Interviewer: The target is a DUF3874 domain-containing protein from Parabacteroides, possibly just one domain of it: MPVEEQLFFQYFRLPETGEQGELLPAAEILRRIEQRNKIKSGIRNMALFGRLLLKNNVTKKHTKTGNYYHVIEI

The starting nanobody, numbered sequentially along its chain, is: QVQLVESGGGLVQAGGSLRLSCAASGFTDDVWRMEWYRQAPGKEREGLALIYTEGHGTRYADSVKGRFTISRDNAKNTVYLQMNSLKPEDTAVYYCNVWEVDGDVNINGYWGQGTQVTVSA

The two are predicted to dock like this:
Amino acid sequence: MPVEEQLFFQYFRLPETGEQGELLPAAEILRRIEQRNKIKSGIRNMALFGRLLLKNNVTKKHTKTGNYYHVIEI
Amino acid sequence: QVQLVESGGGLVQAGGSLRLSCAASGFTDDVWRMEWYRQAPGKEREGLALIYTEGHGTRYADSVKGRFTISRDNAKNTVYLQMNSLKPEDTAVYYCNVWEVDGDVNINGYWGQGTQVTVSA
Repeated sequence: MPVEEQLFFQYFRLPETGEQGELLPAAEILRRIEQRNKIKSGIRNMALFGRLLLKNNVTKKHTKTGNYYHVIEI
Repeated sequence: QVQLVESGGGLVQAGGSLRLSCAASGFTDDVWRMEWYRQAPGKEREGLALIYTEGHGTRYADSVKGRFTISRDNAKNTVYLQMNSLKPEDTAVYYCNVWEVDGDVNINGYWGQGTQVTVSA
């Protein structure tokens, strides 16, 4: 499992039925991970991080202001 | 103005099947996620299944996996719950729950009135 996936699931999970969650851009998700992990991830490619989220069944909502991902912060 | 109309409930013998429908109308924004719940007398409301309009977006509660299937018709803004191999413990009021996302990326949820499903032994 890539380190980015491990970091994501350490701080976030997928919403279940009835859970409103948050819609966040990939950059904000990464920002929160780095803030809590206290170690910069080195991730600079948001398109690649976004594709990693999709690979892990994180649902994307396309909007006029870009792509948002449906998550719950643990 | 938002309206959710559930239908398809009724009385059925154990082992039987029912198909529930929930038609959503009156939304001015993107209908984005649709869900089914149930609540039996004296029990907490239980989430059963969800479906998103984008991506691979179905999930099921363990209690109904393999027996229930959620689907949707995007053109009709309608979500369905196909219920097979019904058991008396499936007796409950079944609710749909529909979520929209507005232009500011706010999530708004709406509940239907429910439809009764009764499964006799």

Designer: All structures and binding effects here are model predictions, not experimental findings.

Interviewer: The first round makes two nanobody mutations, Glu54→Asp in CDR2 and Val101→Asp in CDR3. What happens?

Designer: The starting design has no reliable placement on the target, so neither residue has known partners. Predicted binding is weaker. The variant is just as uncertainly placed, and the two effects can't be separated.

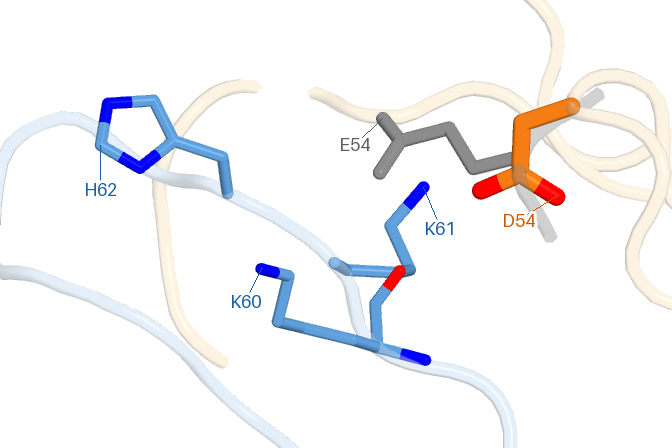
Glu54→Asp near target Lys60, Lys61 and His62, with the old side chain gray, the new one orange and target residues blue. Each close-up shows one of several predicted models, with close polar atoms joined by dashes; the text follows the consensus of the predictions, so the two can differ.

Interviewer: What about Leu50→Tyr in CDR2?

Designer: Leu50 has no dependable contacts either. The mutation is predicted to be neutral, and the binding mode stays unresolved.

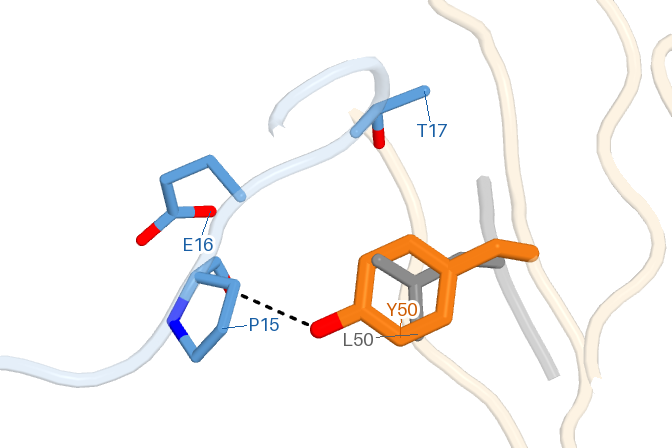
Leu50→Tyr near target Pro15, Glu16 and Thr17.

Interviewer: And Glu54→Ile, trading a charge for a hydrophobic branch?

Designer: It is inferior by the score. With neither version convincingly docked, contacts can't say why.

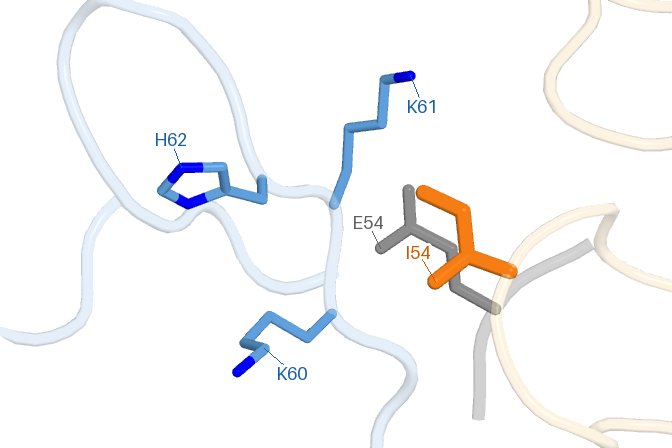
Glu54→Ile near target Lys60, Lys61 and His62.

Interviewer: Next come framework Gly47→Arg and Val101→Ile.

Designer: Again there are no trustworthy contacts to start from. The pair is predicted to diminish binding and yields no clear placement, so the starting design remains the parent sequence.

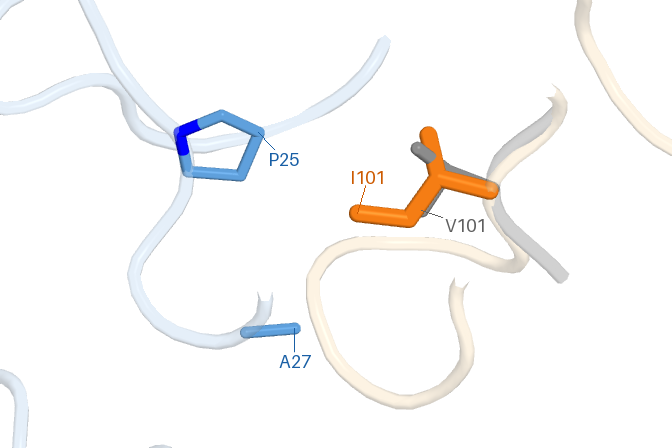
Val101→Ile near target Pro25 and Ala27, with the old binder laid onto the new pose.

Interviewer: How do Trp99→Glu and Asn108→His fare, both in CDR3?

Designer: Neither old residue has an established partner. Together they are predicted to boost binding greatly, giving a well-defined complex and a new parent sequence. Yet Glu99 only grazes target Gln20, and His108 makes no lasting contact. The pair may reshape CDR3 so that its neighbors can dock, but neither can be credited alone.

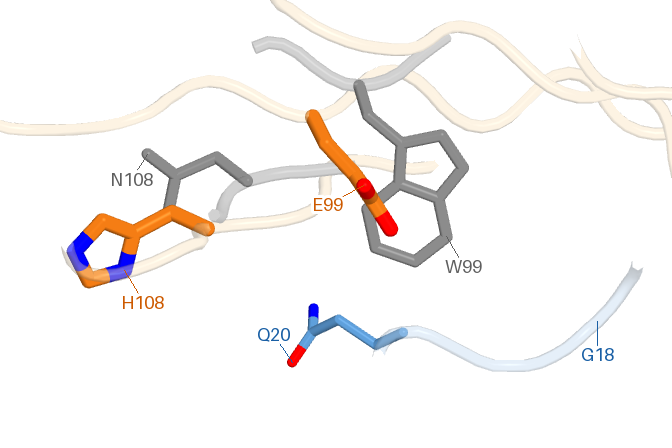
Trp99→Glu and Asn108→His near target Gly18 and Gln20.

Interviewer: What does Val105→Ala do in that loop?

Designer: Val105 rests against target Leu23, Thr63 and Tyr68. Trimming it is predicted to be neutral, so it isn't kept. Alanine retains only Tyr68, and nanobody Arg59 loses a hydrogen bond to the backbone of target Asn57. Valine's extra bulk seems dispensable.

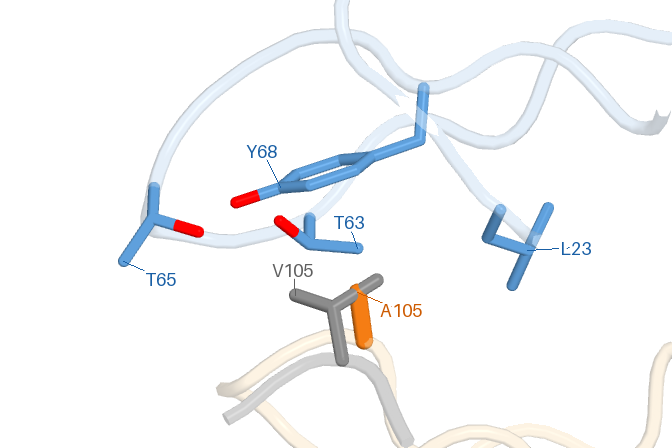
Val105→Ala with target Leu23, Thr63, Thr65 and Tyr68.

Interviewer: Now Tyr52→Lys in CDR2, with Val101→Pro.

Designer: Tyr52 lies against target Thr59 and His70, hydrogen-bonding to the histidine, while Val101 contacts target Leu23 and Lys61. Predicted binding is far weaker, and the defined docking disappears. Losing the ring or constraining the loop could each be responsible.

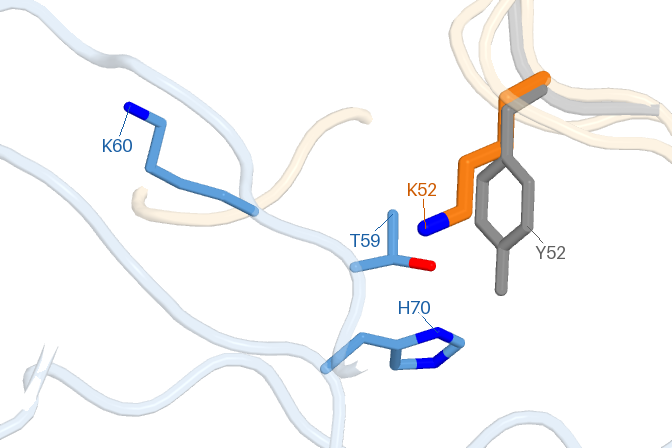
Tyr52→Lys, laid onto the earlier pose, with target Thr59, Lys60 and His70.

Interviewer: Suppose Val101→Pro comes with framework Leu48→Trp instead?

Designer: Leu48 just brushes target Thr17, and Val101 sits on Leu23 and Lys61. This pair is predicted to destabilize the complex severely, leaving no credible placement. Proline is the shared suspect, though it never appears alone, and a bulky tryptophan could disturb the framework.

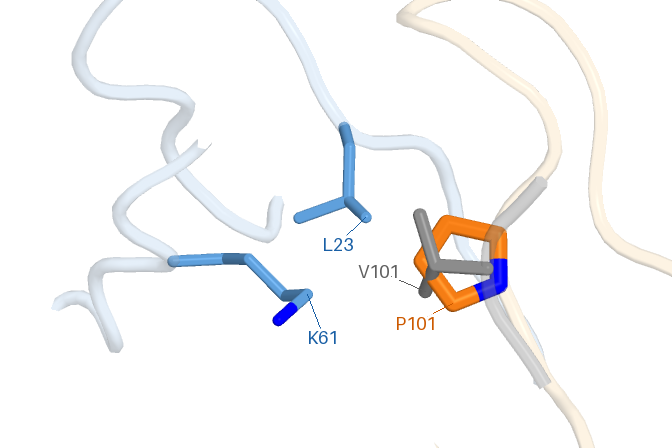
Val101→Pro, laid onto the earlier pose, with target Leu23 and Lys61.

Interviewer: What if Val105→Ala is joined by Gly109→Pro in CDR3?

Designer: Val105 has its three partners, target Leu23, Thr63 and Tyr68, and Gly109 skims target Gln20. The combination is predicted to be beneficial and becomes the parent sequence. Ala105 touches Leu23 and Tyr68, Pro109 still only skims Gln20, and the backbone of nanobody Gly103 gains a hydrogen bond to target Thr65. Since alanine alone was neutral, proline probably makes the difference, perhaps by stiffening the loop.

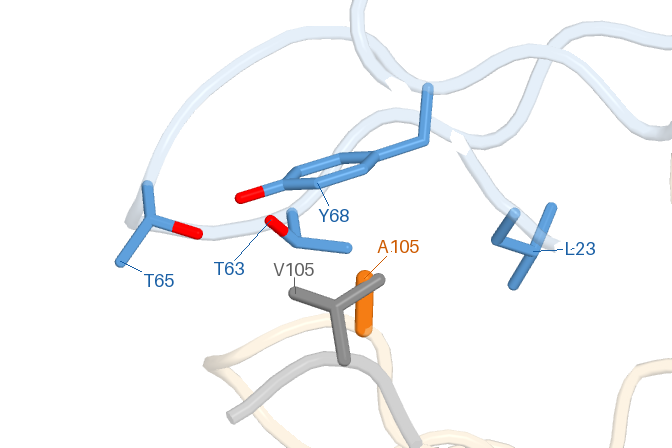
Val105→Ala with target Leu23, Thr63, Thr65 and Tyr68.

Interviewer: Leu50 now leans on target Thr17. How does Leu50→Arg do?

Designer: It is far inferior by the score. Arginine makes only glancing contact with target Pro15, Glu16 and Thr17. Pro109 settles onto target Gln20, but nanobody Glu35 and Gly47 lose their hold on Thr17, and Arg33 leaves target His70. The long, charged chain apparently unsettles this patch, despite the nearby glutamate.

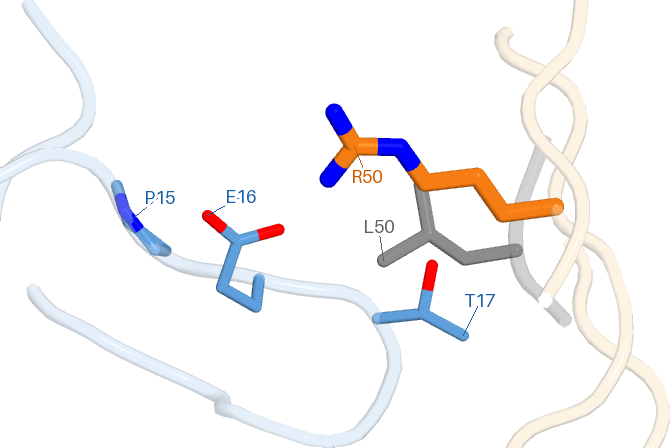
Leu50→Arg with target Pro15, Glu16 and Thr17.

Interviewer: And Tyr52→Glu, replacing the ring that meets target Thr59 and His70?

Designer: That is predicted to be deleterious. Glutamate hydrogen-bonds to Thr59 but gives up His70. Nanobody Arg33 gains a bond to the backbone of target Glu16, while Gly47 loses its bond to Thr17. New polar contacts seem not to replace aromatic packing.

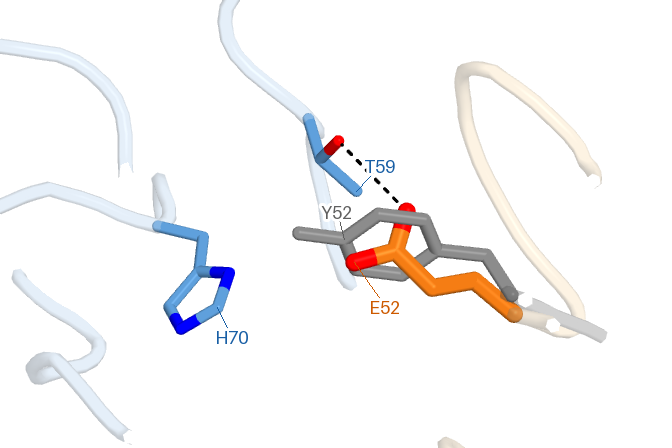
Tyr52→Glu with target Thr59 and His70.

Interviewer: What about Gly47→His in the framework?

Designer: Gly47 hydrogen-bonds through its backbone to target Thr17. With histidine, predicted binding is much weaker. The ring presses on target Thr17 and Gly18, nanobody Tyr37 bonds to the Gly18 backbone, and Pro109 meets Gln20. However, the original bond goes, as does the packing of nanobody Asp30, Arg33 and Glu35 against target Lys61, His70 and Thr17, respectively. The added bulk probably shifts the whole binder.

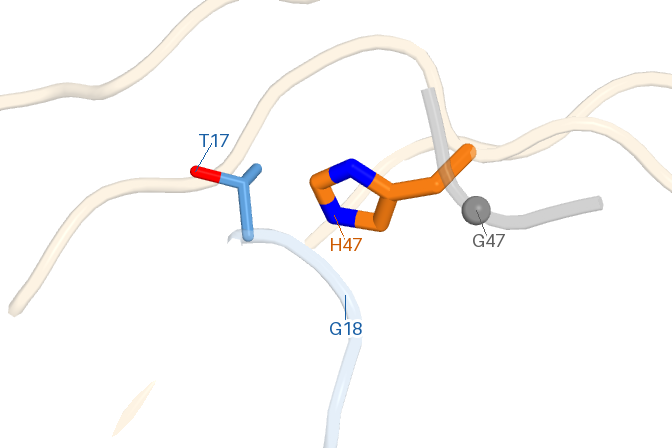
Gly47→His with target Thr17 and Gly18.

Interviewer: Val101→Gly removes the side chain lying on target Leu23 and Lys61. With what result?

Designer: It is predicted to destabilize the complex sharply. Glycine hardly reaches Lys61, and nanobody Asp30 and Glu54 both lose their salt bridges to that lysine. Valine likely holds it in position for the two acids.

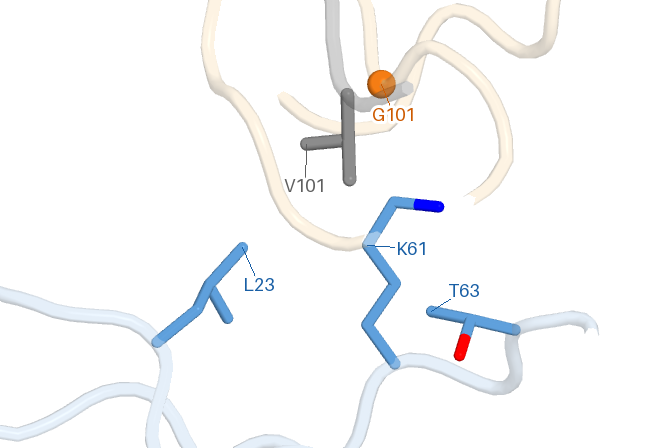
Val101→Gly with target Leu23, Lys61 and Thr63.

Interviewer: Leu50→Tyr comes up again, on the current parent sequence.

Designer: Here leucine contacts only target Thr17. The mutation is predicted to boost binding and is carried forward. Tyrosine spans target Pro15, Glu16 and Thr17 and hydrogen-bonds to the Pro15 backbone. Nanobody Arg59 gives up its own bond there, packing against Glu16 and Thr17 and forming a salt bridge with Glu16. The earlier neutral result suggests that the ring helps only once the nanobody is well seated.

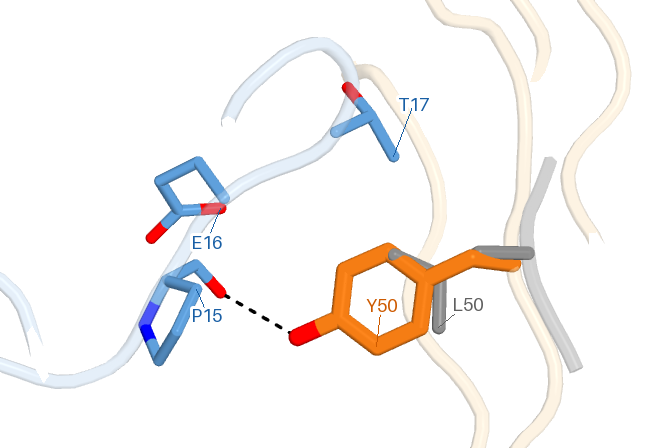
Leu50→Tyr with target Pro15, Glu16 and Thr17.

Interviewer: How about Asp104→Ala in CDR3?

Designer: Asp104 lightly touches target Lys64, Thr65 and Tyr68. Predicted binding is essentially unchanged, so the parent sequence stays. Alanine has no persistent contact, suggesting that the aspartate contributes little, even beside a lysine.

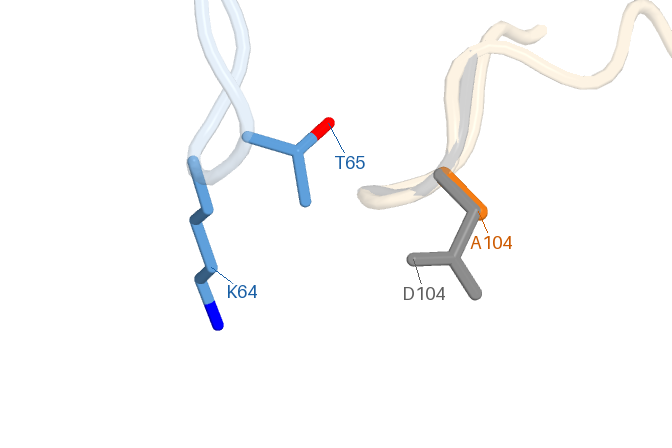
Asp104→Ala with target Lys64 and Thr65.

Interviewer: And Tyr50→His together with Ala105→Asp?

Designer: Tyr50 covers target Pro15 through Thr17, and Ala105 sits against target Leu23 and Tyr68. The variant is much inferior by the score and has no reliable binding mode. Histidine may be too short for the backbone bond, and aspartate brings charge to a hydrophobic spot; either could matter.

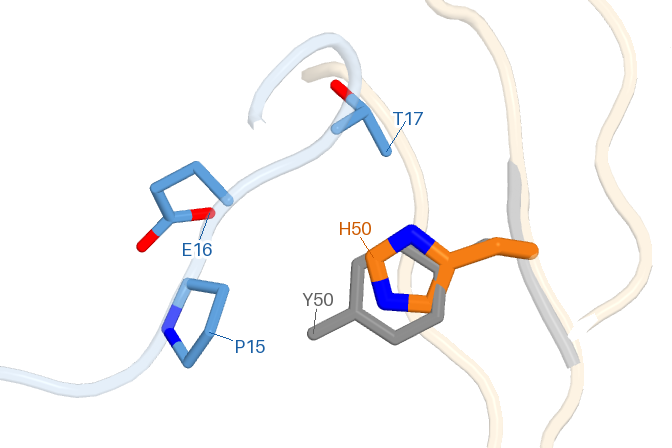
Tyr50→His, laid onto the earlier pose, with target Pro15, Glu16 and Thr17.

Interviewer: What happens with Asp30→Leu in CDR1 and framework Ala49→Ser?

Designer: Asp30 packs against target Lys61 and forms a salt bridge with it, while Ala49 scarcely meets target Thr17. The pair is predicted to be strongly deleterious, and the placement becomes uncertain. Losing the charge pair is a plausible cause, but serine's part is unknown.

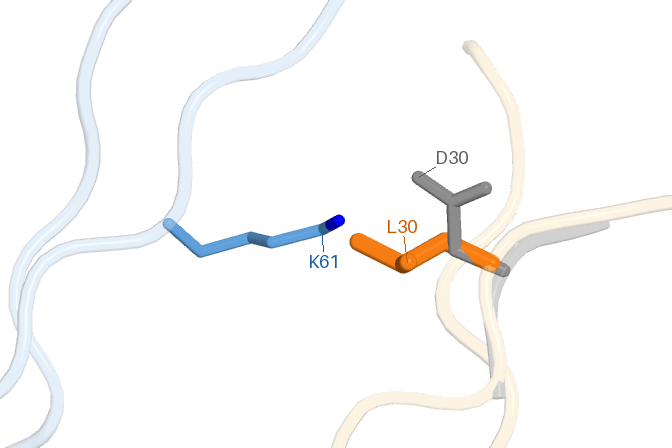
Asp30→Leu, laid onto the earlier pose, with target Lys61.

Interviewer: Which design comes out best overall?

Designer: The one carrying Leu50→Tyr, Trp99→Glu, Val105→Ala, Asn108→His and Gly109→Pro. Its predicted binding is far stronger than the starting design's, with a confidently modelled interface: QVQLVESGGGLVQAGGSLRLSCAASGFTDDVWRMEWYRQAPGKEREGLAYIYTEGHGTRYADSVKGRFTISRDNAKNTVYLQMNSLKPEDTAVYYCNVEEVDGDANIHPYWGQGTQVTVSA

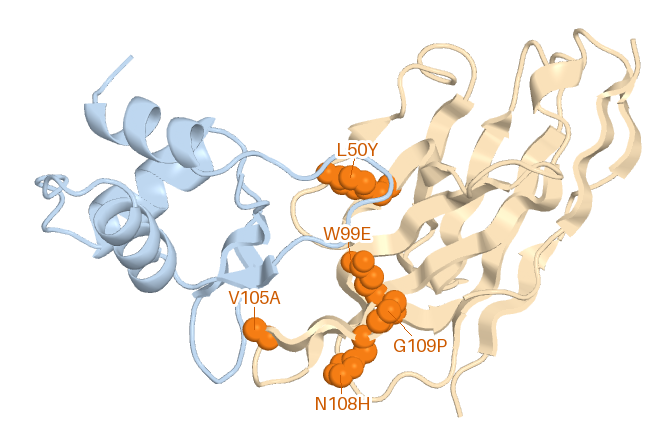
The whole final complex, with the target pale blue, the binder pale orange and side chains that differ from the start as orange spheres.

Interviewer: So what does this target want from a binder?

Designer: Along the target loop from Pro15 to Glu19, the predictions favor backbone hydrogen bonds from nanobody Tyr50, Glu35 and Arg33, with Arg59 pairing with Glu16 and Gly47 leaving room for a close approach to Thr17.

On the target's strands, they favor acids at binder positions 30 and 54 around Lys61, supported by hydrophobic Val101 and Trp32, and an aromatic Tyr52 against His70. Binder Ala105 and Ile107 supply nonpolar contact with target Leu23, while the Gly103 backbone bonds to Thr63 and Thr65. They also favor the Glu99 and His108 pair, and Pro109, probably for loop shape rather than direct contact.

The predictions argue against bulk at binder position 47, arginine at 50, glutamate at 52 and glycine at 101. Proline at 101, aspartate at 105 and leucine at 30 also look risky, though each appears only alongside another mutation.